Client: The target is small ribosomal subunit protein uS15: MSITPERKQEMIKDYATKEGDTGSPEVQVAILTERITNLTEHFKIHKKDNHSRRGLLMMVSQRRRLLDYLKGKNVKRYEDLIGRLGIRK

The starting nanobody is: QLQLVETGGGLVKPGGSLRLSCVVSGFKVRKYAMAWVRQAPGKELEWVSSINAYFGLIYYEDSVKGRFTISTDNAKNTLYLQMSSLKPEDTAVYYCARGALGSIDGDYWGQGTQVTVSS

Computed backbone of the complex, before any changes:
């Protein structure tokens, strides 16, 4: 389940914290969220794919670590991001 | 300035239908998790449905699945809740909220619109 180049550029633009930002926690979390969503749909169809299951768990953990990092670094940026995602404070 | 305004509530008989609208200004509904939350008389807030259009995510509370449909119209910056097969237990004030996906943890709320399902 890959992200198209067009979708990836859209997410980078929409989540960038400043011009040229391609790697902030916001951008990384958005890309991870898209991948998690796509892999979750894949897993509904291919339930016995243990490699994809491990990949899903790793991405969910990575996203939480980025969110926790951002929460400690800049509370306002964290609060806006969780509002976009709908994640608990 | 952020504003969420619910409309479309009213009195309807059991089995009837209503469509609630939440017109939003100050942010784009496409970019944020959005929710419908209700409060029946004398009860606590109960999450009803959520959508995150940016990621294609839609969720419903179990008692409304198959009867309610959440959607957005990005051009009108509006969140909808289409309600059908309404029951007396659906009687509540319905709120539009931002920032909640499967919860009542919204950061901005509308004023609510009353839905009354009665014979």
């Amino acid at each position: 389940m890959s992200i198209t180049p067009e979708r990836k550029q859209e997410m980078i633009k929409d989540y960038a914290t400043k011009e040229g930002d391609t790697g902030s926690p916001e951008v990384q979390v958005a890309i991870l969220t898209e991948r998690i969503t796509n892999l979750t749909e894949h897993f509904k169809i291919h339930k016995k794919d243990n490699h994809s299951r491990r990949g899903l768990l790793m991405m969910v953990s990575q996203r939480r670590r980025l969110l926790d990092y951002l929460k400690g670094k800049n509370v306002k940026r964290y609060e806006d991001l969780i509002g976009r995602l709908g994640i608990r404070k | 300035q952020l504003q969420l305004v619910e409309t479309g509530g009213g009195l309807v008989k059991p089995g009837g239908s209503l469509r609630l609208s939440c017109v939003v200004s100050g942010f784009k509904v496409r970019k944020y998790a959005m929710a419908w939350v209700r409060q029946a008389p004398g009860k606590e807030l109960e999450w009803v449905s959520s959508i995150n259009a940016y990621f294609g995510l839609i969720y419903y509370e179990d008692s409304v699945k198959g009867r309610f449909t959440i959607s957005t119209d990005n051009a009108k910056n509006t969140l909808y809740l289409q309600m059908s097969s309404l029951k007396p237990e659906d009687t509540a004030v319905y709120y539009c909220a931002r920032g909640a996906l499967g919860s009542i943890d919204g950061d901005y709320w509308g004023q609510g619109t009353q839905v009354t399902v009665s014979s």

Consultant: Every structure and binding effect discussed here is a computational prediction, not a measurement.

Client: Numbering each chain sequentially, the first candidate is Ala53Ser + Asp105Ser. Binder Ala53 in CDR2 has no stable contact, while Asp105 in CDR3 forms a salt bridge with target Arg88. Does this improve binding?

Consultant: Yes, predicted binding improves, and this becomes the running best. Ser53 makes no lasting contact and Ser105 only grazes Arg88. The contacts don't explain the gain, and neither swap can be credited alone.

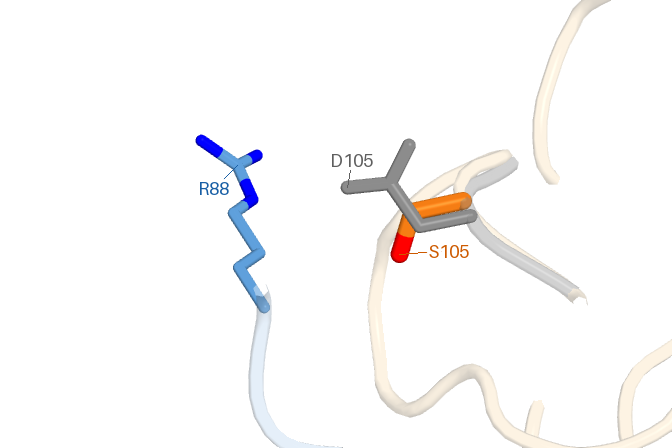
Asp105Ser beside target Arg88, with the old side chain gray, the new one orange and the target blue. Throughout, dashed lines are the polar contacts of just the one model drawn; some don't hold up in repeat predictions, and the text doesn't count them.

Client: In CDR1, Arg30 forms a salt bridge with target Asp14, and Ala33 shares a backbone hydrogen bond with target Arg84. Is Arg30Gln + Ala33Gly a weaker or stronger partner?

Consultant: Far weaker, the prediction suggests, with no reliable bound arrangement. Glutamine lacks the charge and glycine may loosen the loop, so either could be responsible.

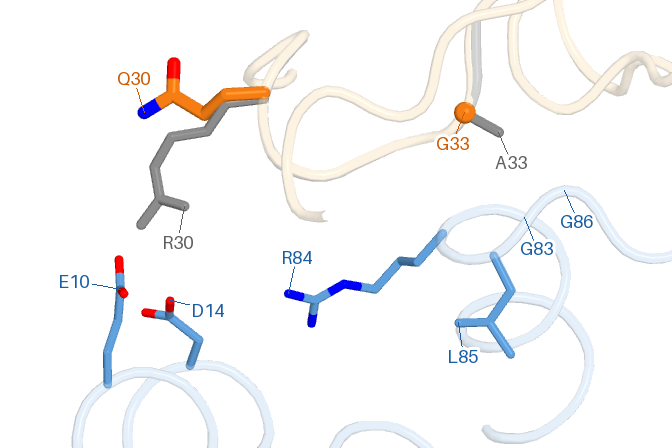
Arg30Gln + Ala33Gly laid onto the earlier pose, near target Asp14 and Arg84.

Client: Arg30Lys + Tyr54Leu changes that same bridging arginine and CDR2's Tyr54. The tyrosine lies against target Arg7, Met11, Asp14 and Tyr15, hydrogen bonding to Asp14 and, through its backbone, to Arg7. Is it correct that this outperforms the running best?

Consultant: No, it is predicted to underperform badly and cannot be placed with confidence. Lysine keeps the positive charge, which makes the lost ring the likelier cause, though the swaps aren't separated.

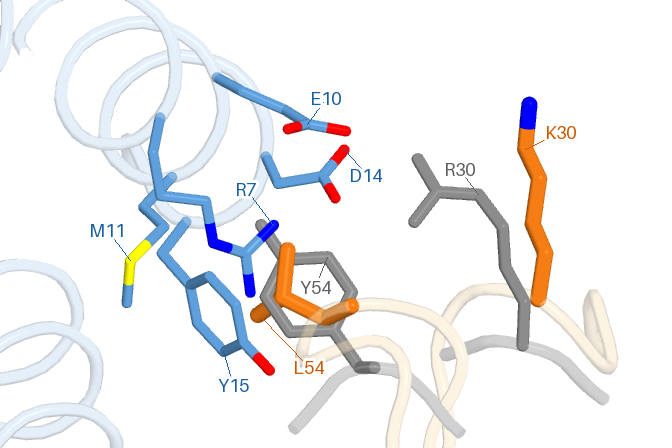
Arg30Lys + Tyr54Leu with target Arg7, Met11, Asp14 and Tyr15.

Client: Tyr54Arg + Leu57Ile replaces that ring and CDR2's Leu57, which rests on target Thr37. Can it be regarded as beneficial?

Consultant: No, it is modelled as highly detrimental, with no dependable pose. Arginine might pair with nearby acidic residues, but probably cannot reproduce the ring's packing. Isoleucine's share is unknown.

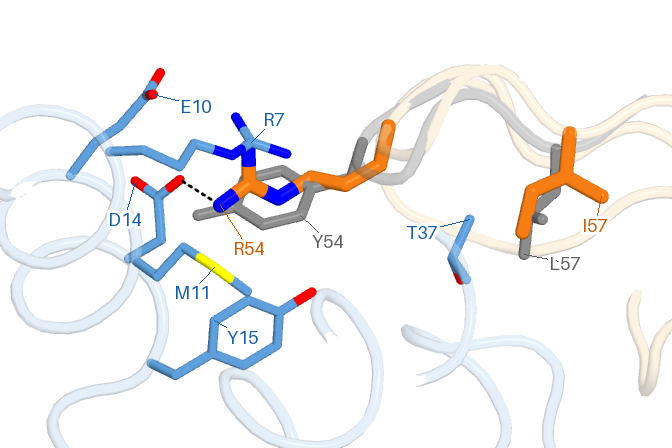
Tyr54Arg + Leu57Ile with target Met11, Asp14 and Thr37.

Client: How would you describe the impact of Tyr54Phe alone, given the tyrosine's hydrogen bond to target Asp14?

Consultant: Most likely negligible for predicted binding, so the running best keeps tyrosine. Phenylalanine loses that bond, but retains the packing and the backbone bond to target Arg7, and also touches Glu10. The ring seems to matter more than its hydroxyl.

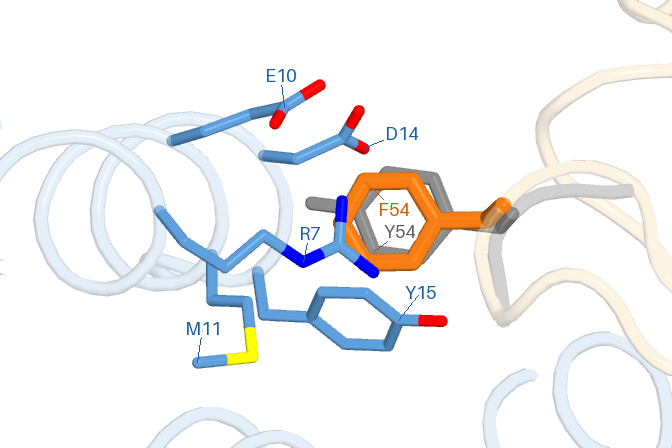
Tyr54Phe among target Arg7, Glu10, Met11, Asp14 and Tyr15.

Client: Arg30Ile + Ala33Val revisits the salt bridge to target Asp14 and the backbone bond to target Arg84. Does it improve binding?

Consultant: No, computed binding is much worse, and no convincing complex emerges. Isoleucine cannot form the bridge, and branched valine may crowd the close approach of the backbones.

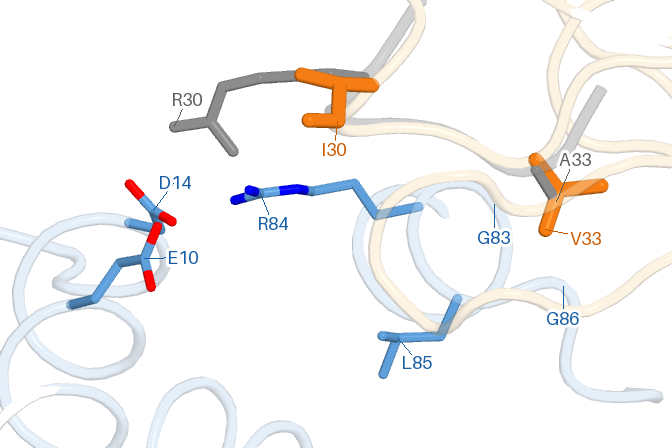
Arg30Ile + Ala33Val near target Asp14, Gly83 and Arg84.

Client: In CDR1, Lys31 bonds through its backbone to target Arg84, with their positive charges close together. Its neighbor Tyr32 hydrogen bonds to target Asp80 and lies against Gly83 and Arg84. Is Lys31Arg + Tyr32Val weaker or stronger?

Consultant: Much weaker, it appears from the prediction. Arg31 keeps both the backbone bond and the like-charge proximity, adding packing and a salt bridge with target Asp14. Val32 reaches only Arg84, so losing the tyrosine's contacts plausibly outweighs the new bridge.

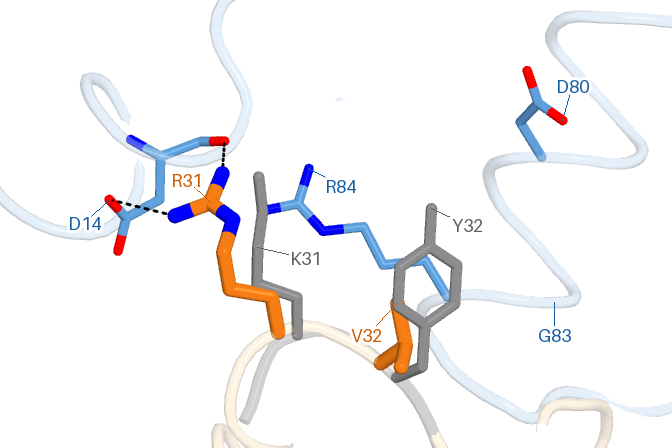
Lys31Arg + Tyr32Val with target Asp14, Asp80, Gly83 and Arg84.

Client: Tyr54His + Leu101Met alters the ring beside target Met11 and CDR3's Leu101, which touches target Gly86 and bonds to it backbone to backbone. Is it correct to say this outperforms the running best?

Consultant: No, it is expected to fall far short, and its placement is uncertain. Histidine's smaller, more polar ring may suit the surface around target Met11 and Tyr15 poorly, though the new methionine could contribute.

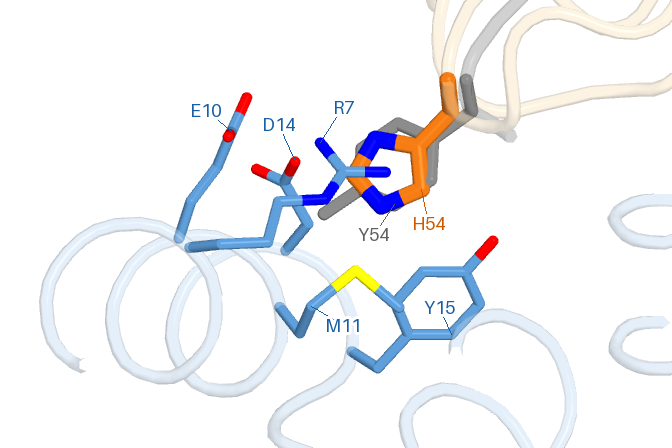
Tyr54His among target Arg7, Met11, Asp14 and Tyr15.

Client: Leu101Ile + Gly106Gln changes that leucine on target Gly86, plus a CDR3 glycine with no persistent contact. Can this be regarded as beneficial?

Consultant: Yes, it is predicted to be beneficial, and both swaps join the running best. Ile101 keeps the leucine's contacts, while Gln106 finds no steady partner. Elsewhere, binder Ala100 now meets target Arg88 and binder Asp107 forms a salt bridge with target Lys89, although Ala33 loses its bond to target Arg84. Together the swaps may reseat CDR3 against the target's tail.

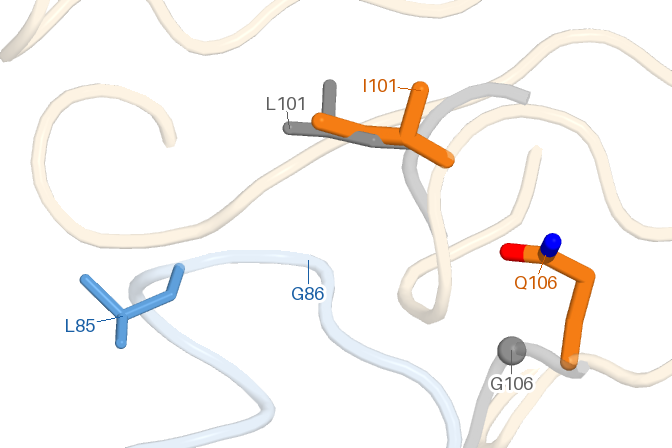
Leu101Ile + Gly106Gln with target Leu85 and Gly86.

Client: What is the impact of Tyr54Trp, at the ring resting on target Arg7, Met11, Asp14 and Tyr15?

Consultant: Strongly negative, by the prediction. Tryptophan keeps the backbone bond and touches target Glu10, but gives up the Arg7 packing and the Asp14 hydrogen bond. Binder Phe55 also loses contact with target Ala30. The larger ring probably fits poorly and disturbs its neighbor.

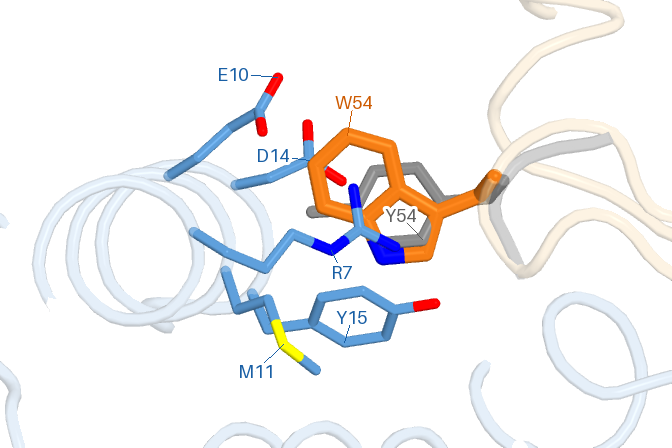
Tyr54Trp among target Arg7, Glu10, Met11, Asp14 and Tyr15.

Client: Tyr54Val + Phe55Thr replaces that tyrosine and the adjacent CDR2 ring, which contacts target Tyr15, Ala30, Thr33, Glu34 and Leu85. Does it improve binding?

Consultant: No, it makes predicted binding far worse, leaving no trustworthy pose. Two short side chains presumably cannot cover the helical surface that the rings did.

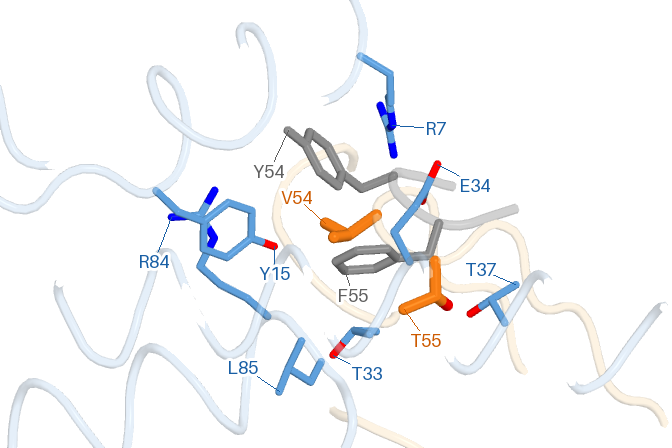
Tyr54Val + Phe55Thr laid onto the earlier pose, near target Tyr15, Thr33, Glu34 and Leu85.

Client: Is Tyr54Lys, replacing only the ring against target Met11 and Asp14, a weaker or stronger partner?

Consultant: Far weaker as modelled, with no settled position on the target. This swap isolates position 54, and suggests that a flexible positive chain cannot substitute for the ring, even with Asp14 nearby.

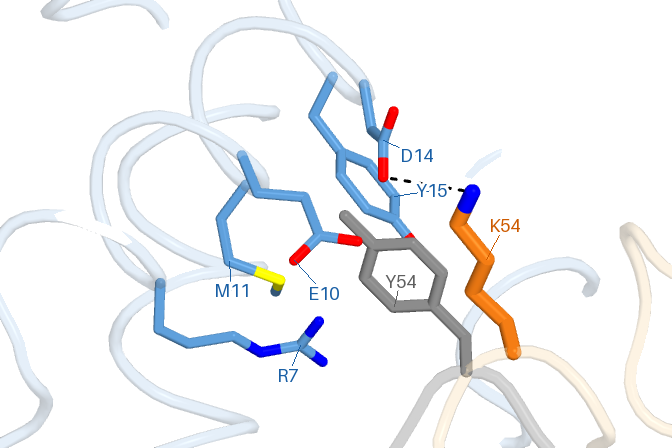
Tyr54Lys with target Arg7, Glu10, Met11 and Asp14.

Client: Leu57Arg changes the leucine resting on target Thr37. Is it correct that it outperforms the running best?

Consultant: No, it underperforms in the prediction. Arg57 still touches Thr37 and gains a salt bridge with target Glu41, but sits near target Lys44, while binder Phe55 loses target Ala30. Repulsion and lost packing may cost more than the bridge returns.

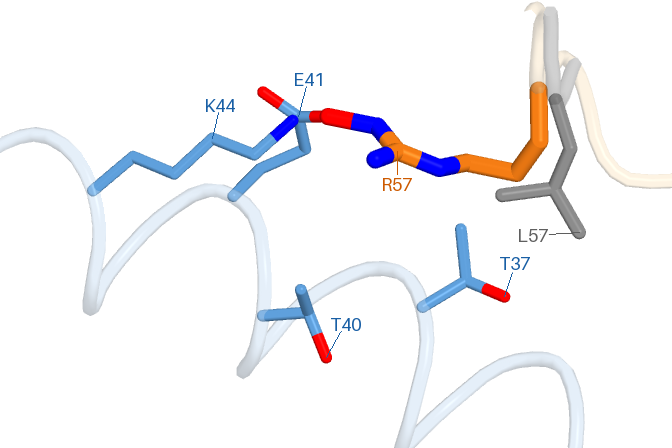
Leu57Arg with target Thr37, Thr40, Glu41 and Lys44.

Client: Tyr32Trp + Tyr54Phe changes the tyrosine on target Asp80, Gly83 and Arg84, and the one bonded to target Asp14. Is that beneficial?

Consultant: No, the computed effect is severely detrimental. Trp32 keeps Gly83 and Arg84 but loses Asp80, while Phe54 packs as it did alone. Binder Lys31 and Ala33 regain backbone bonds to Arg84, but binder Arg30 nears the like-charged target Arg7, and the Ala100 and Asp107 contacts with the target's tail vanish. Since Tyr54Phe was neutral earlier, tryptophan is the likelier cause.

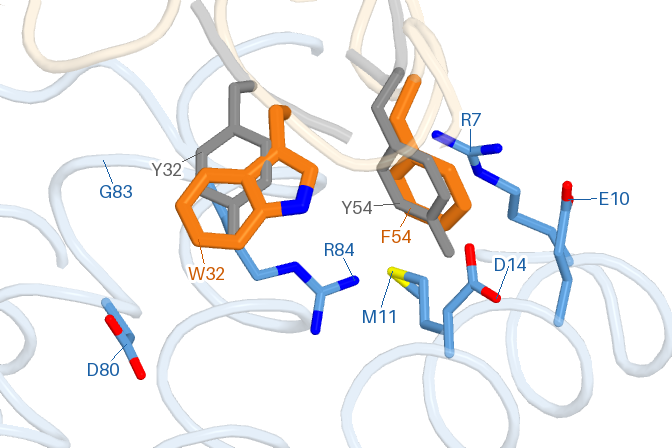
Tyr32Trp + Tyr54Phe with target Met11, Asp14, Asp80 and Arg84.

Client: In the running best, Lys31 only brushes target Arg84. How would you describe the impact of Lys31Leu?

Consultant: Positive, according to the prediction, and it is carried forward. Leu31 settles against target Asp14, and binder Ala33 recovers its backbone bond to Arg84. Added packing and one fewer positive charge near that arginine could both help.

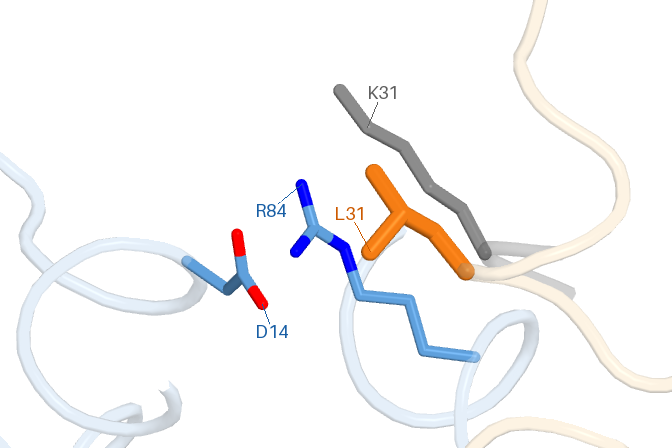
Lys31Leu with target Asp14 and Arg84.

Client: Tyr54Phe + Phe55Leu alters the tyrosine bonded to target Asp14 and the ring on target Ala30, Thr33, Glu34 and Leu85. Does it improve binding?

Consultant: No, expected binding is much worse, with no clear docking arrangement. Given the earlier tolerance of Phe54, position 55 probably needs a broad, flat ring rather than just a hydrophobic side chain.

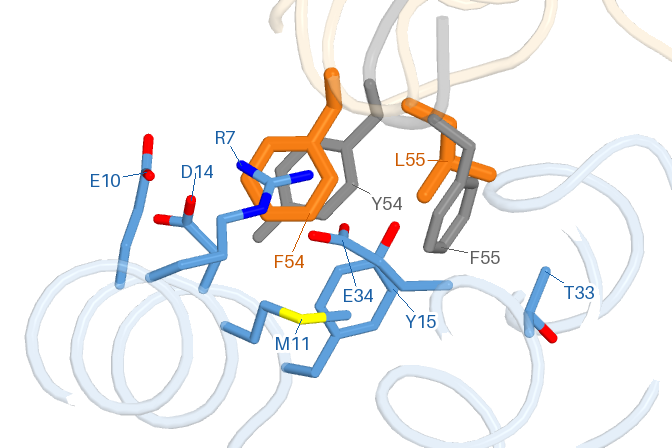
Tyr54Phe + Phe55Leu with target Asp14, Tyr15, Thr33 and Glu34.

Client: Asn52His + Tyr54Phe pairs the same tyrosine swap with a change at CDR2's Asn52, which hydrogen bonds to the backbone of target Arg84 and Leu85. Weaker or stronger?

Consultant: Far weaker, the prediction indicates. His52 keeps the Arg84 bond but merely rests against Leu85, and Phe54 packs as before. Binder Tyr32 loses target Asp80, and Ala33 loses its bond to target Gly83. New contacts from binder Arg30 to target Glu10 and binder Phe55 to target Tyr15 don't compensate. Bulkier histidine may disrupt the surrounding hydrogen bonds.

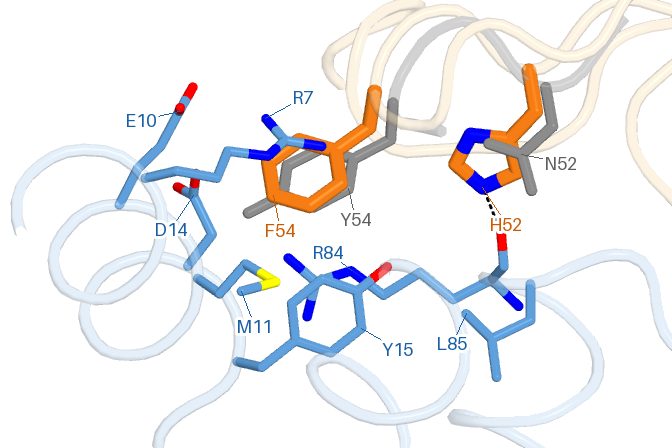
Asn52His + Tyr54Phe with target Asp14, Tyr15, Arg84 and Leu85.

Client: Which design is best overall?

Consultant: The one carrying Lys31Leu + Ala53Ser + Leu101Ile + Asp105Ser + Gly106Gln. It is predicted to bind far better than the start, with a confidently modelled interface: QLQLVETGGGLVKPGGSLRLSCVVSGFKVRLYAMAWVRQAPGKELEWVSSINSYFGLIYYEDSVKGRFTISTDNAKNTLYLQMSSLKPEDTAVYYCARGAIGSISQDYWGQGTQVTVSS

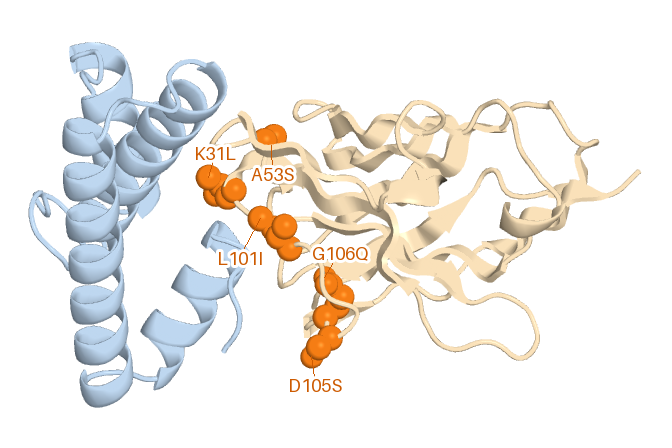
The final complex, with the target pale blue, the binder pale orange and the changed side chains as orange spheres.

Client: What does this target want from a binder?

Consultant: The predictions favor two aromatic rings in CDR2: tyrosine or phenylalanine at 54, against the target helix bearing Met11 and Asp14, and phenylalanine at 55, against target Thr33, Glu34 and Leu85. They also favor keeping binder Tyr32, Ala33 and Asn52, which hydrogen bond along the target stretch from Asp80 to Leu85. Binder Arg30 pairs with target Asp14, though it is never changed alone.

Leucine is preferred over lysine at 31 and over arginine at 57. In CDR3, Ile101 together with Gln106 is favored, with the loop engaging target Gly86, Arg88 and Lys89.

Avoid tryptophan or lysine at 54, and probably small or other polar side chains there. Paired swaps also argue against replacing the rings at 32 and 55 or enlarging 52. A new salt bridge does not appear worth the loss of existing packing and hydrogen bonds.